Engineer: The target is a transcriptional regulator from Pseudomonadota, possibly just one domain: MDQTVAKKTGSALKRIEGQVRGLQKMIDEDRYCIDIVTQIEAVRAALARVEADLLRQHLQHCVHKAMASRERGEQERVIEELVQVFRRQN

The starting binder is: SDSDDLLELFRMFKRILRRALKRIPDTEKFKRLKIILRVLLEPMEKAKDEEEIIEVLDFSMRVFGPLVEKIASQ

Backbone model:
Amino acid sequence: MDQTVAKKTGSALKRIEGQVRGLQKMIDEDRYCIDIVTQIEAVRAALARVEADLLRQHLQHCVHKAMASRERGEQERVIEELVQVFRRQN
Amino acid sequence: SDSDDLLELFRMFKRILRRALKRIPDTEKFKRLKIILRVLLEPMEKAKDEEEIIEVLDFSMRVFGPLVEKIASQ
Repeated sequence: MDQTVAKKTGSALKRIEGQVRGLQKMIDEDRYCIDIVTQIEAVRAALARVEADLLRQHLQHCVHKAMASRERGEQERVIEELVQVFRRQN
Repeated sequence: SDSDDLLELFRMFKRILRRALKRIPDTEKFKRLKIILRVLLEPMEKAKDEEEIIEVLDFSMRVFGPLVEKIASQ
């Protein structure tokens, strides 16, 4: 993983950790249920963005290397990975 | 000529992919498909000579075969 991507991802996950701690505090404070649900939705969206960024960066790197190598075997491994990423979607 | 046909096919293919990315909804159902399309389009936008175009088209078609088969089986 690229050093810049790892640092950006780590920072985003740190912020998400804080958001989850905030949810725990809201529950402890008996906050209005809809406010808690709204915050849960925000956390889910933040995680989805991290997932998408990681996946795109990984696949871009794999495709770039496979095409630079011009080796059919390496390209076939990357092609299968792309197909599996699609197949594992909920 | 054969070279002109290849370039025209490549331009048409890129246009189709760009349009697909704009038309496919930004939903969880299609998120990974759109990621794959963007990853394939990037080297297409950078390909400058016939050798690069052939390589990128070959790679992309080898991805689309299994991908289309999976979509059709849903």

Analyst: All structures and binding effects here are computed, not measured.

Engineer: Should E28→Q + V39→Y in the binder be considered a gain-of-binding variant?

Analyst: No, it is predicted to lose binding heavily. Binder E28 only grazes the target, but V39 nestles against target R56, L59, Q60 and V63. Tyrosine may be too bulky there, though the variant has no reliable pose to inspect.

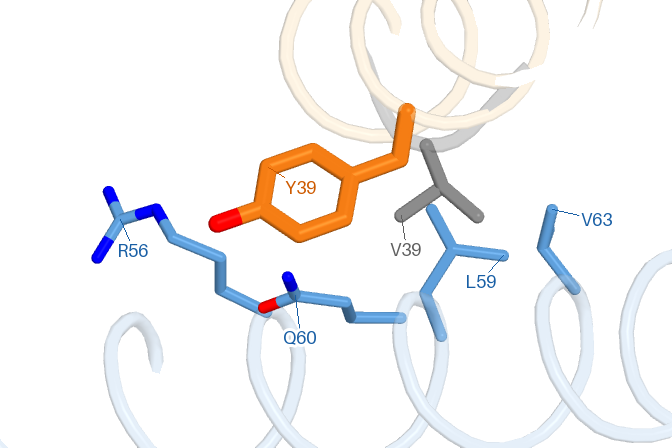
V39→Y, with the old side chain gray, the new one orange, and target R56, L59, Q60 and V63 blue. In every panel, a dashed line is a polar contact in that particular model; only those that persist from model to model count as bonds in the text.

Engineer: In what direction, if any, would E42→L + P66→M move binding?

Analyst: Downward, by prediction. Binder E42 hydrogen-bonds to target Q60, and binder P66 rests against target V83. Leucine cannot keep that bond and methionine needs more room, but the variant's placement is too uncertain to blame either.

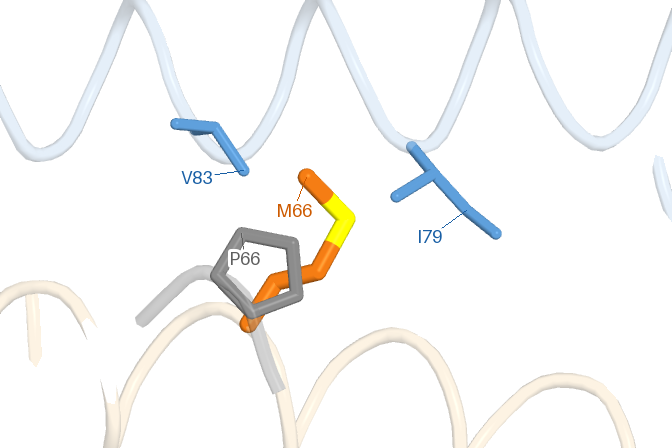
P66→M beside target I79 and V83.

Engineer: Explain briefly how V39→L + V63→I changes binding.

Analyst: It sharply erodes predicted binding, leaving no dependable pose. Both valines already touch the target, binder V63 meeting target I79 and L82. Each mutation adds just one carbon, which suggests that at least one site is particular about size or shape.

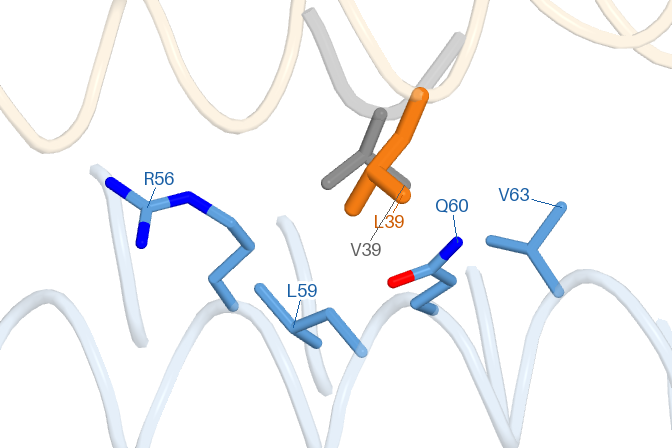
V39→L among target R56, L59, Q60 and V63.

Engineer: Does E55→S + Q74→M count as a gain?

Analyst: Yes, it gains predicted binding and becomes the working design. Binder E55 lies against target M67 and hydrogen-bonds to target Q75, whereas serine only brushes them. Binder M74, like the glutamine, skims target F86. These contacts don't explain the gain.

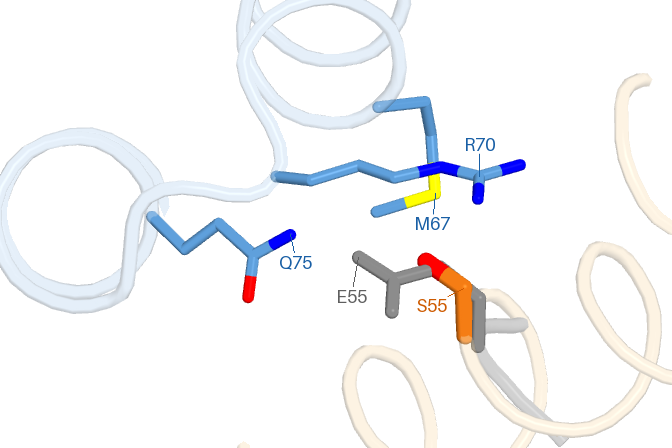
E55→S near target M67, R70 and Q75.

Engineer: Which way, if any, would F59→R + K70→M move binding?

Analyst: Steeply downward in the prediction, with no trustworthy pose. Binder F59 fills a largely hydrophobic pocket formed by target V63, A66, M67, Q75, V78, I79 and L82. Burying a charge there is probably costly, though replacing binder K70, which lies along target F86 and R87, may contribute.

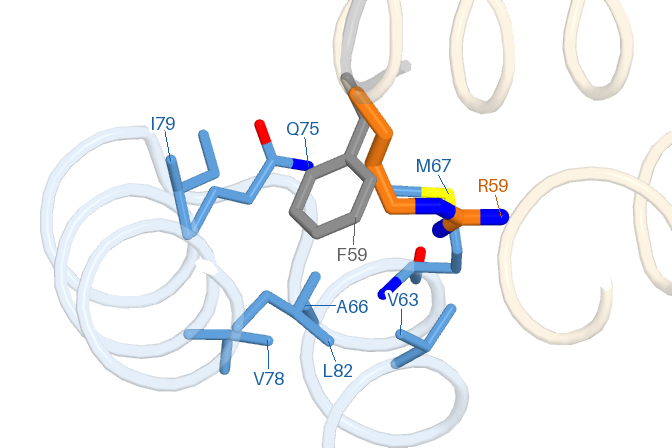
F59→R laid onto the earlier pose, amid target V63, M67, I79 and L82.

Engineer: What does R38→E do to binding?

Analyst: It boosts predicted binding and joins the working design. Binder R38 holds a positive charge close to target R56. Glutamate turns that likely repulsion into a salt bridge, apparently outweighing a few contacts lost elsewhere.

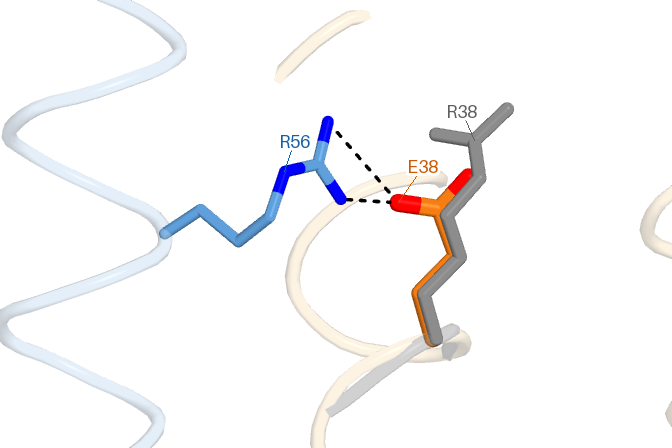
R38→E beside target R56.

Engineer: Is K31→R + L33→Y + S55→D + F59→Y a gain-of-binding variant?

Analyst: No, a large loss is predicted, without a credible pose. Binder K31 and S55 make only glancing contact, but L33 meets target F86 and binder F59 occupies the pocket. Adding hydroxyls at those nonpolar sites may be the trouble, although four simultaneous mutations obscure the cause.

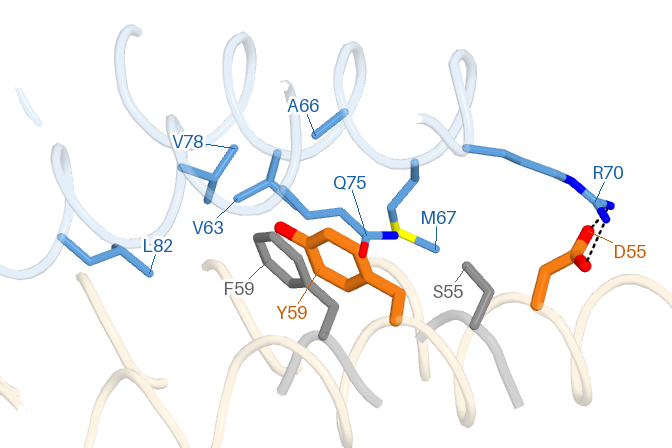
F59→Y and S55→D near target V63, M67, R70, Q75 and L82.

Engineer: In what direction would K29→F + L67→K take binding?

Analyst: Far downward, as modelled. Binder position 29 keeps its backbone hydrogen bond to target Q89, and position 67 still touches target F86. However, binder V63, P66 and K70 lose their respective contacts with target L82, V83 and F86. Lysine's charge may unsettle this hydrophobic patch.

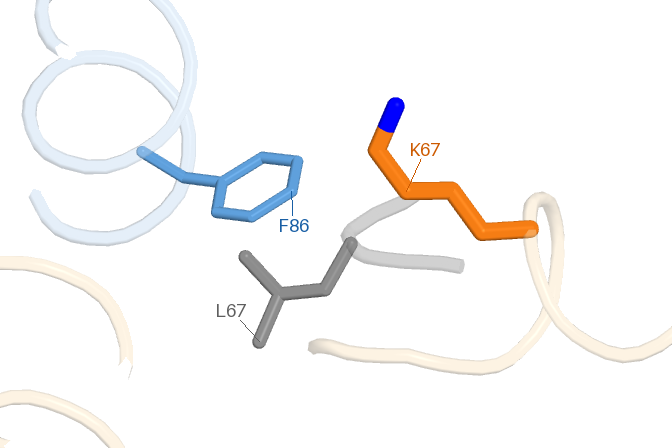
L67→K beside target F86, with the old binder laid onto the new pose.

Engineer: How does E38→D + E42→S + V56→F + D58→E change binding?

Analyst: It erodes predicted binding. Binder D38 still pairs with target R56, and binder F56 still meets target M67. But position 58 loses its salt bridge to target R72, and position 42 its faint contact with target Q60. The missing bridge is a plausible cause, though not isolated.

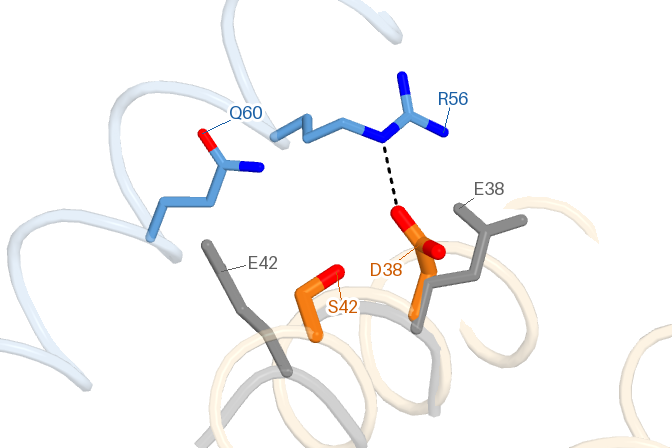
E38→D and E42→S near target R56 and Q60.

Engineer: Should F59→Y alone be considered a gain?

Analyst: No, it loses much of its predicted binding. Tyrosine keeps contact with target V63, A66 and M67 but gives up Q75, V78, I79 and L82. Binder R62 also loses its hold on target R72, Q75 and E76. The pocket seems unable to accommodate even one added hydroxyl.

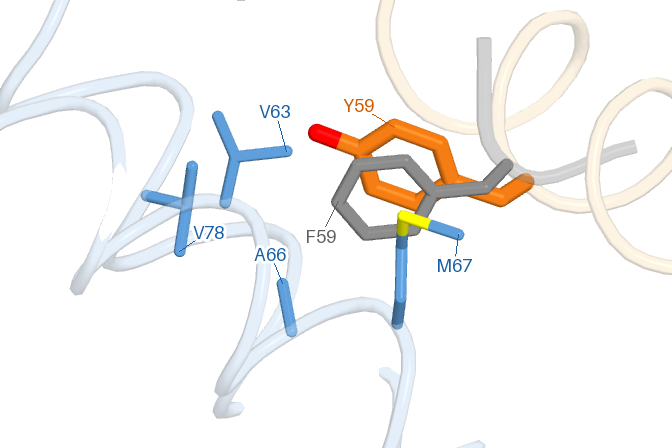
F59→Y near target V63, A66, M67 and V78, with the old binder laid onto the new pose.

Engineer: Where, if anywhere, would R32→M + E51→D move binding?

Analyst: Nowhere much; predicted binding stays put, as does the working design. Binder R32 forms a salt bridge with target E51 and a hydrogen bond to target V85's backbone. Methionine drops both but adds contact with target F86, perhaps compensating. The binder's own E51 has only a marginal contact with target R70 to lose.

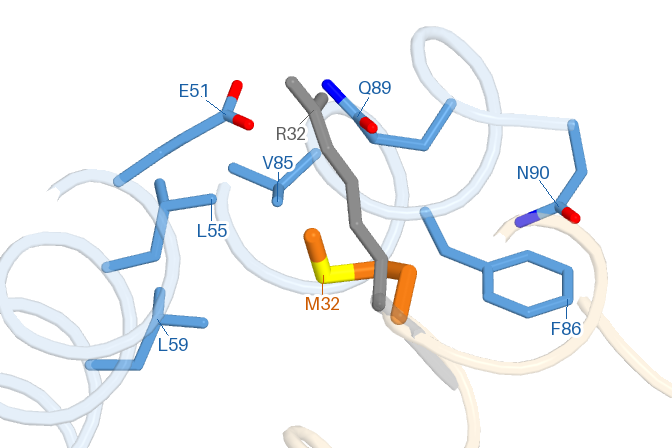
R32→M among target E51, L55, V85, F86 and Q89.

Engineer: Explain briefly how P43→G + V56→A changes binding.

Analyst: It boosts computed binding, and both mutations enter the working design. Binder G43 only skims target M67, while binder A56 keeps valine's contact with it. Binder S55 gains a hydrogen bond to that methionine's backbone, and binder E51 a salt bridge to target R70. Smaller residues, or removing a helical proline, may let the binder settle closer.

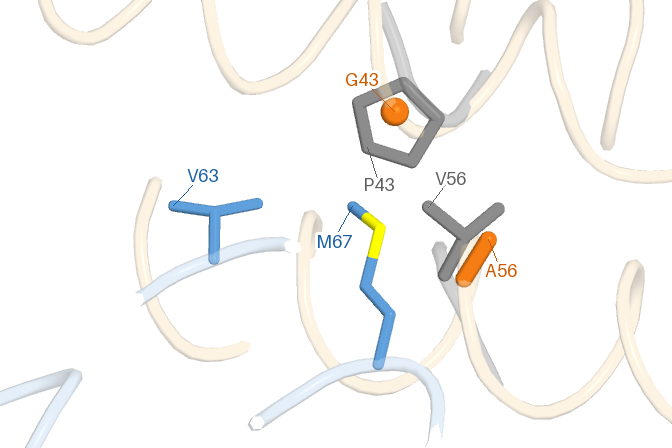
V56→A and P43→G near target V63 and M67.

Engineer: Is K31→E + S55→V a gain-of-binding variant?

Analyst: No, it is predicted to be about neutral and isn't kept. Binder K31 and S55 hydrogen-bond to the backbones of target A48 and M67. Their replacements instead lean against target A52 and M67, seemingly an even trade.

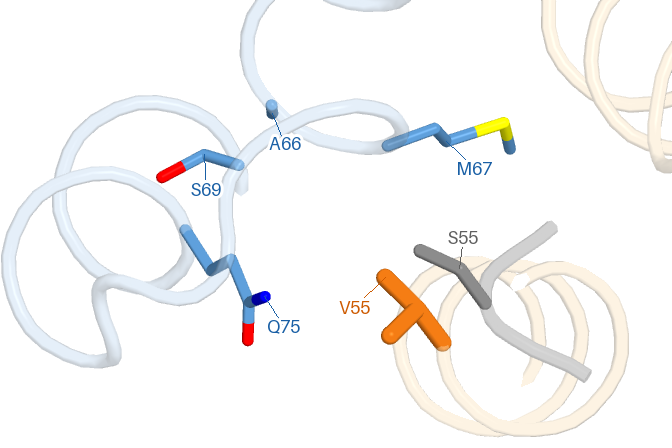
S55→V near target A66, M67, S69 and Q75.

Engineer: In what direction, if any, would V63→A move binding?

Analyst: Neither; expected binding stays about level, so the working design keeps valine. Alanine retains contact with target I79 and loses target L82, suggesting that this second contact is dispensable.

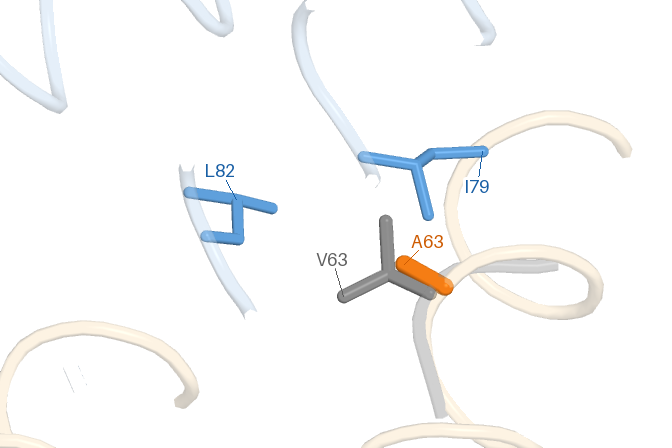
V63→A beside target I79 and L82.

Engineer: What does E28→D + R62→I do to binding?

Analyst: It greatly erodes predicted binding. Isoleucine preserves binder R62's contact with target I79, but not its hydrogen bond to target Q75 or salt bridge to target E76. Those may matter despite the like charge of nearby target R72. Binder position 28 also loses a backbone hydrogen bond to target Q89, so the blame is uncertain.

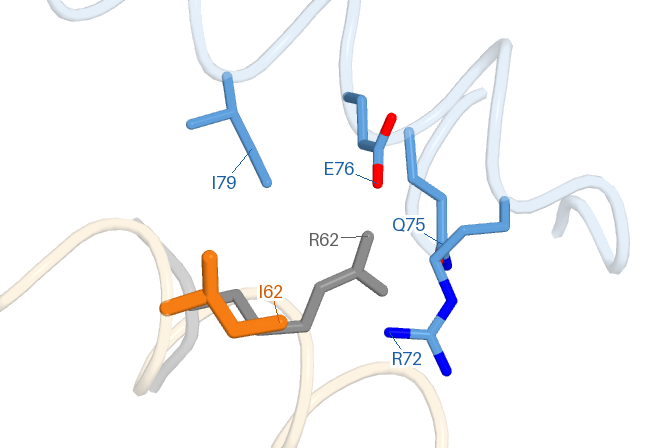
R62→I among target R72, Q75, E76 and I79.

Engineer: Should K31→R + V63→A + K70→V + I71→Y be considered a gain?

Analyst: Yes, it gains predicted binding, and all four are kept. Binder R31 exchanges a hydrogen bond to target A48's backbone for a salt bridge with target E51. Binder V70 still touches target F86 while removing a positive charge near target R87. Binder Y71 has less contact with target F86 than isoleucine does, and V63→A alone is neutral. Better charge matching is a reasonable inference, but no single mutation can take the credit.

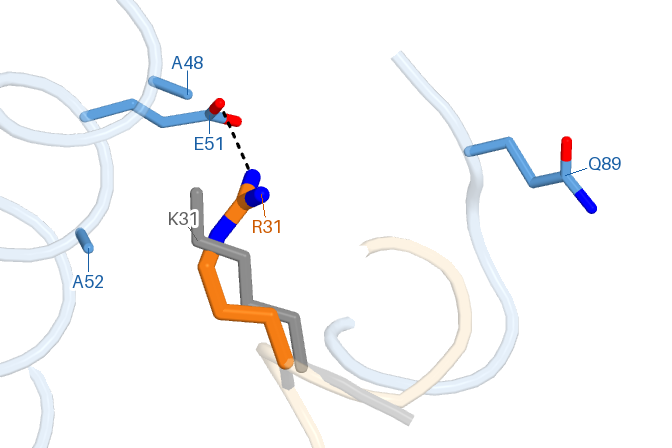
K31→R near target A48, E51, A52 and Q89.

Engineer: Which design is best overall?

Analyst: That variant, which has a confidently modelled interface and is predicted to bind far better than the start. It carries K31→R + R38→E + P43→G + E55→S + V56→A + V63→A + K70→V + I71→Y + Q74→M.

Its sequence is: SDSDDLLELFRMFKRILRRALKRIPDTEKFRRLKIILEVLLEGMEKAKDEEEIISALDFSMRAFGPLVEVYASM

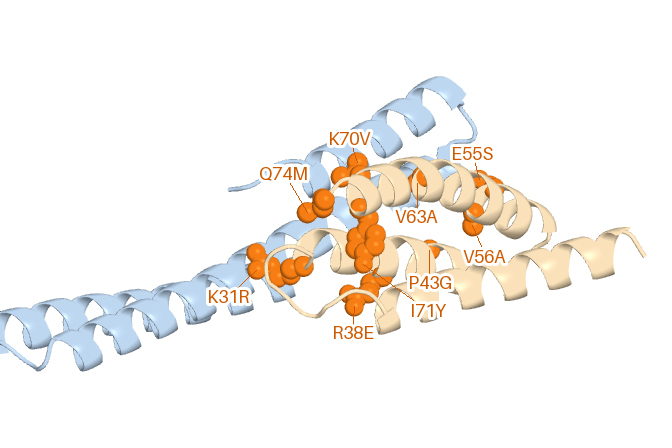
The final complex, with the target pale blue, the binder pale orange, and side chains that differ from the start as orange spheres.

Engineer: What does this target want from a binder?

Analyst: The predictions favor a hydrophobic center built on binder F59. Around it, binder V39 meets target L59 and V63, while binder L33, I36, L67 and V70 gather around target F86.

At the edges, they favor complementary charges, most clearly binder E38 opposite target R56. The best design also pairs binder R31 and R32 with target E51, and binder D58 with target R72, while binder R62 hydrogen-bonds to target Q75. Small residues at binder positions 43 and 56 appear to suit the surface around target M67, and binder position 63 tolerates alanine.

They argue against tyrosine at binder position 59 and a positive charge facing target R56. Less certainly, since these mutations come in combinations, they disfavor a charge at 59 or 67, larger residues at 39, lengthening D58, and a nonpolar replacement for R62.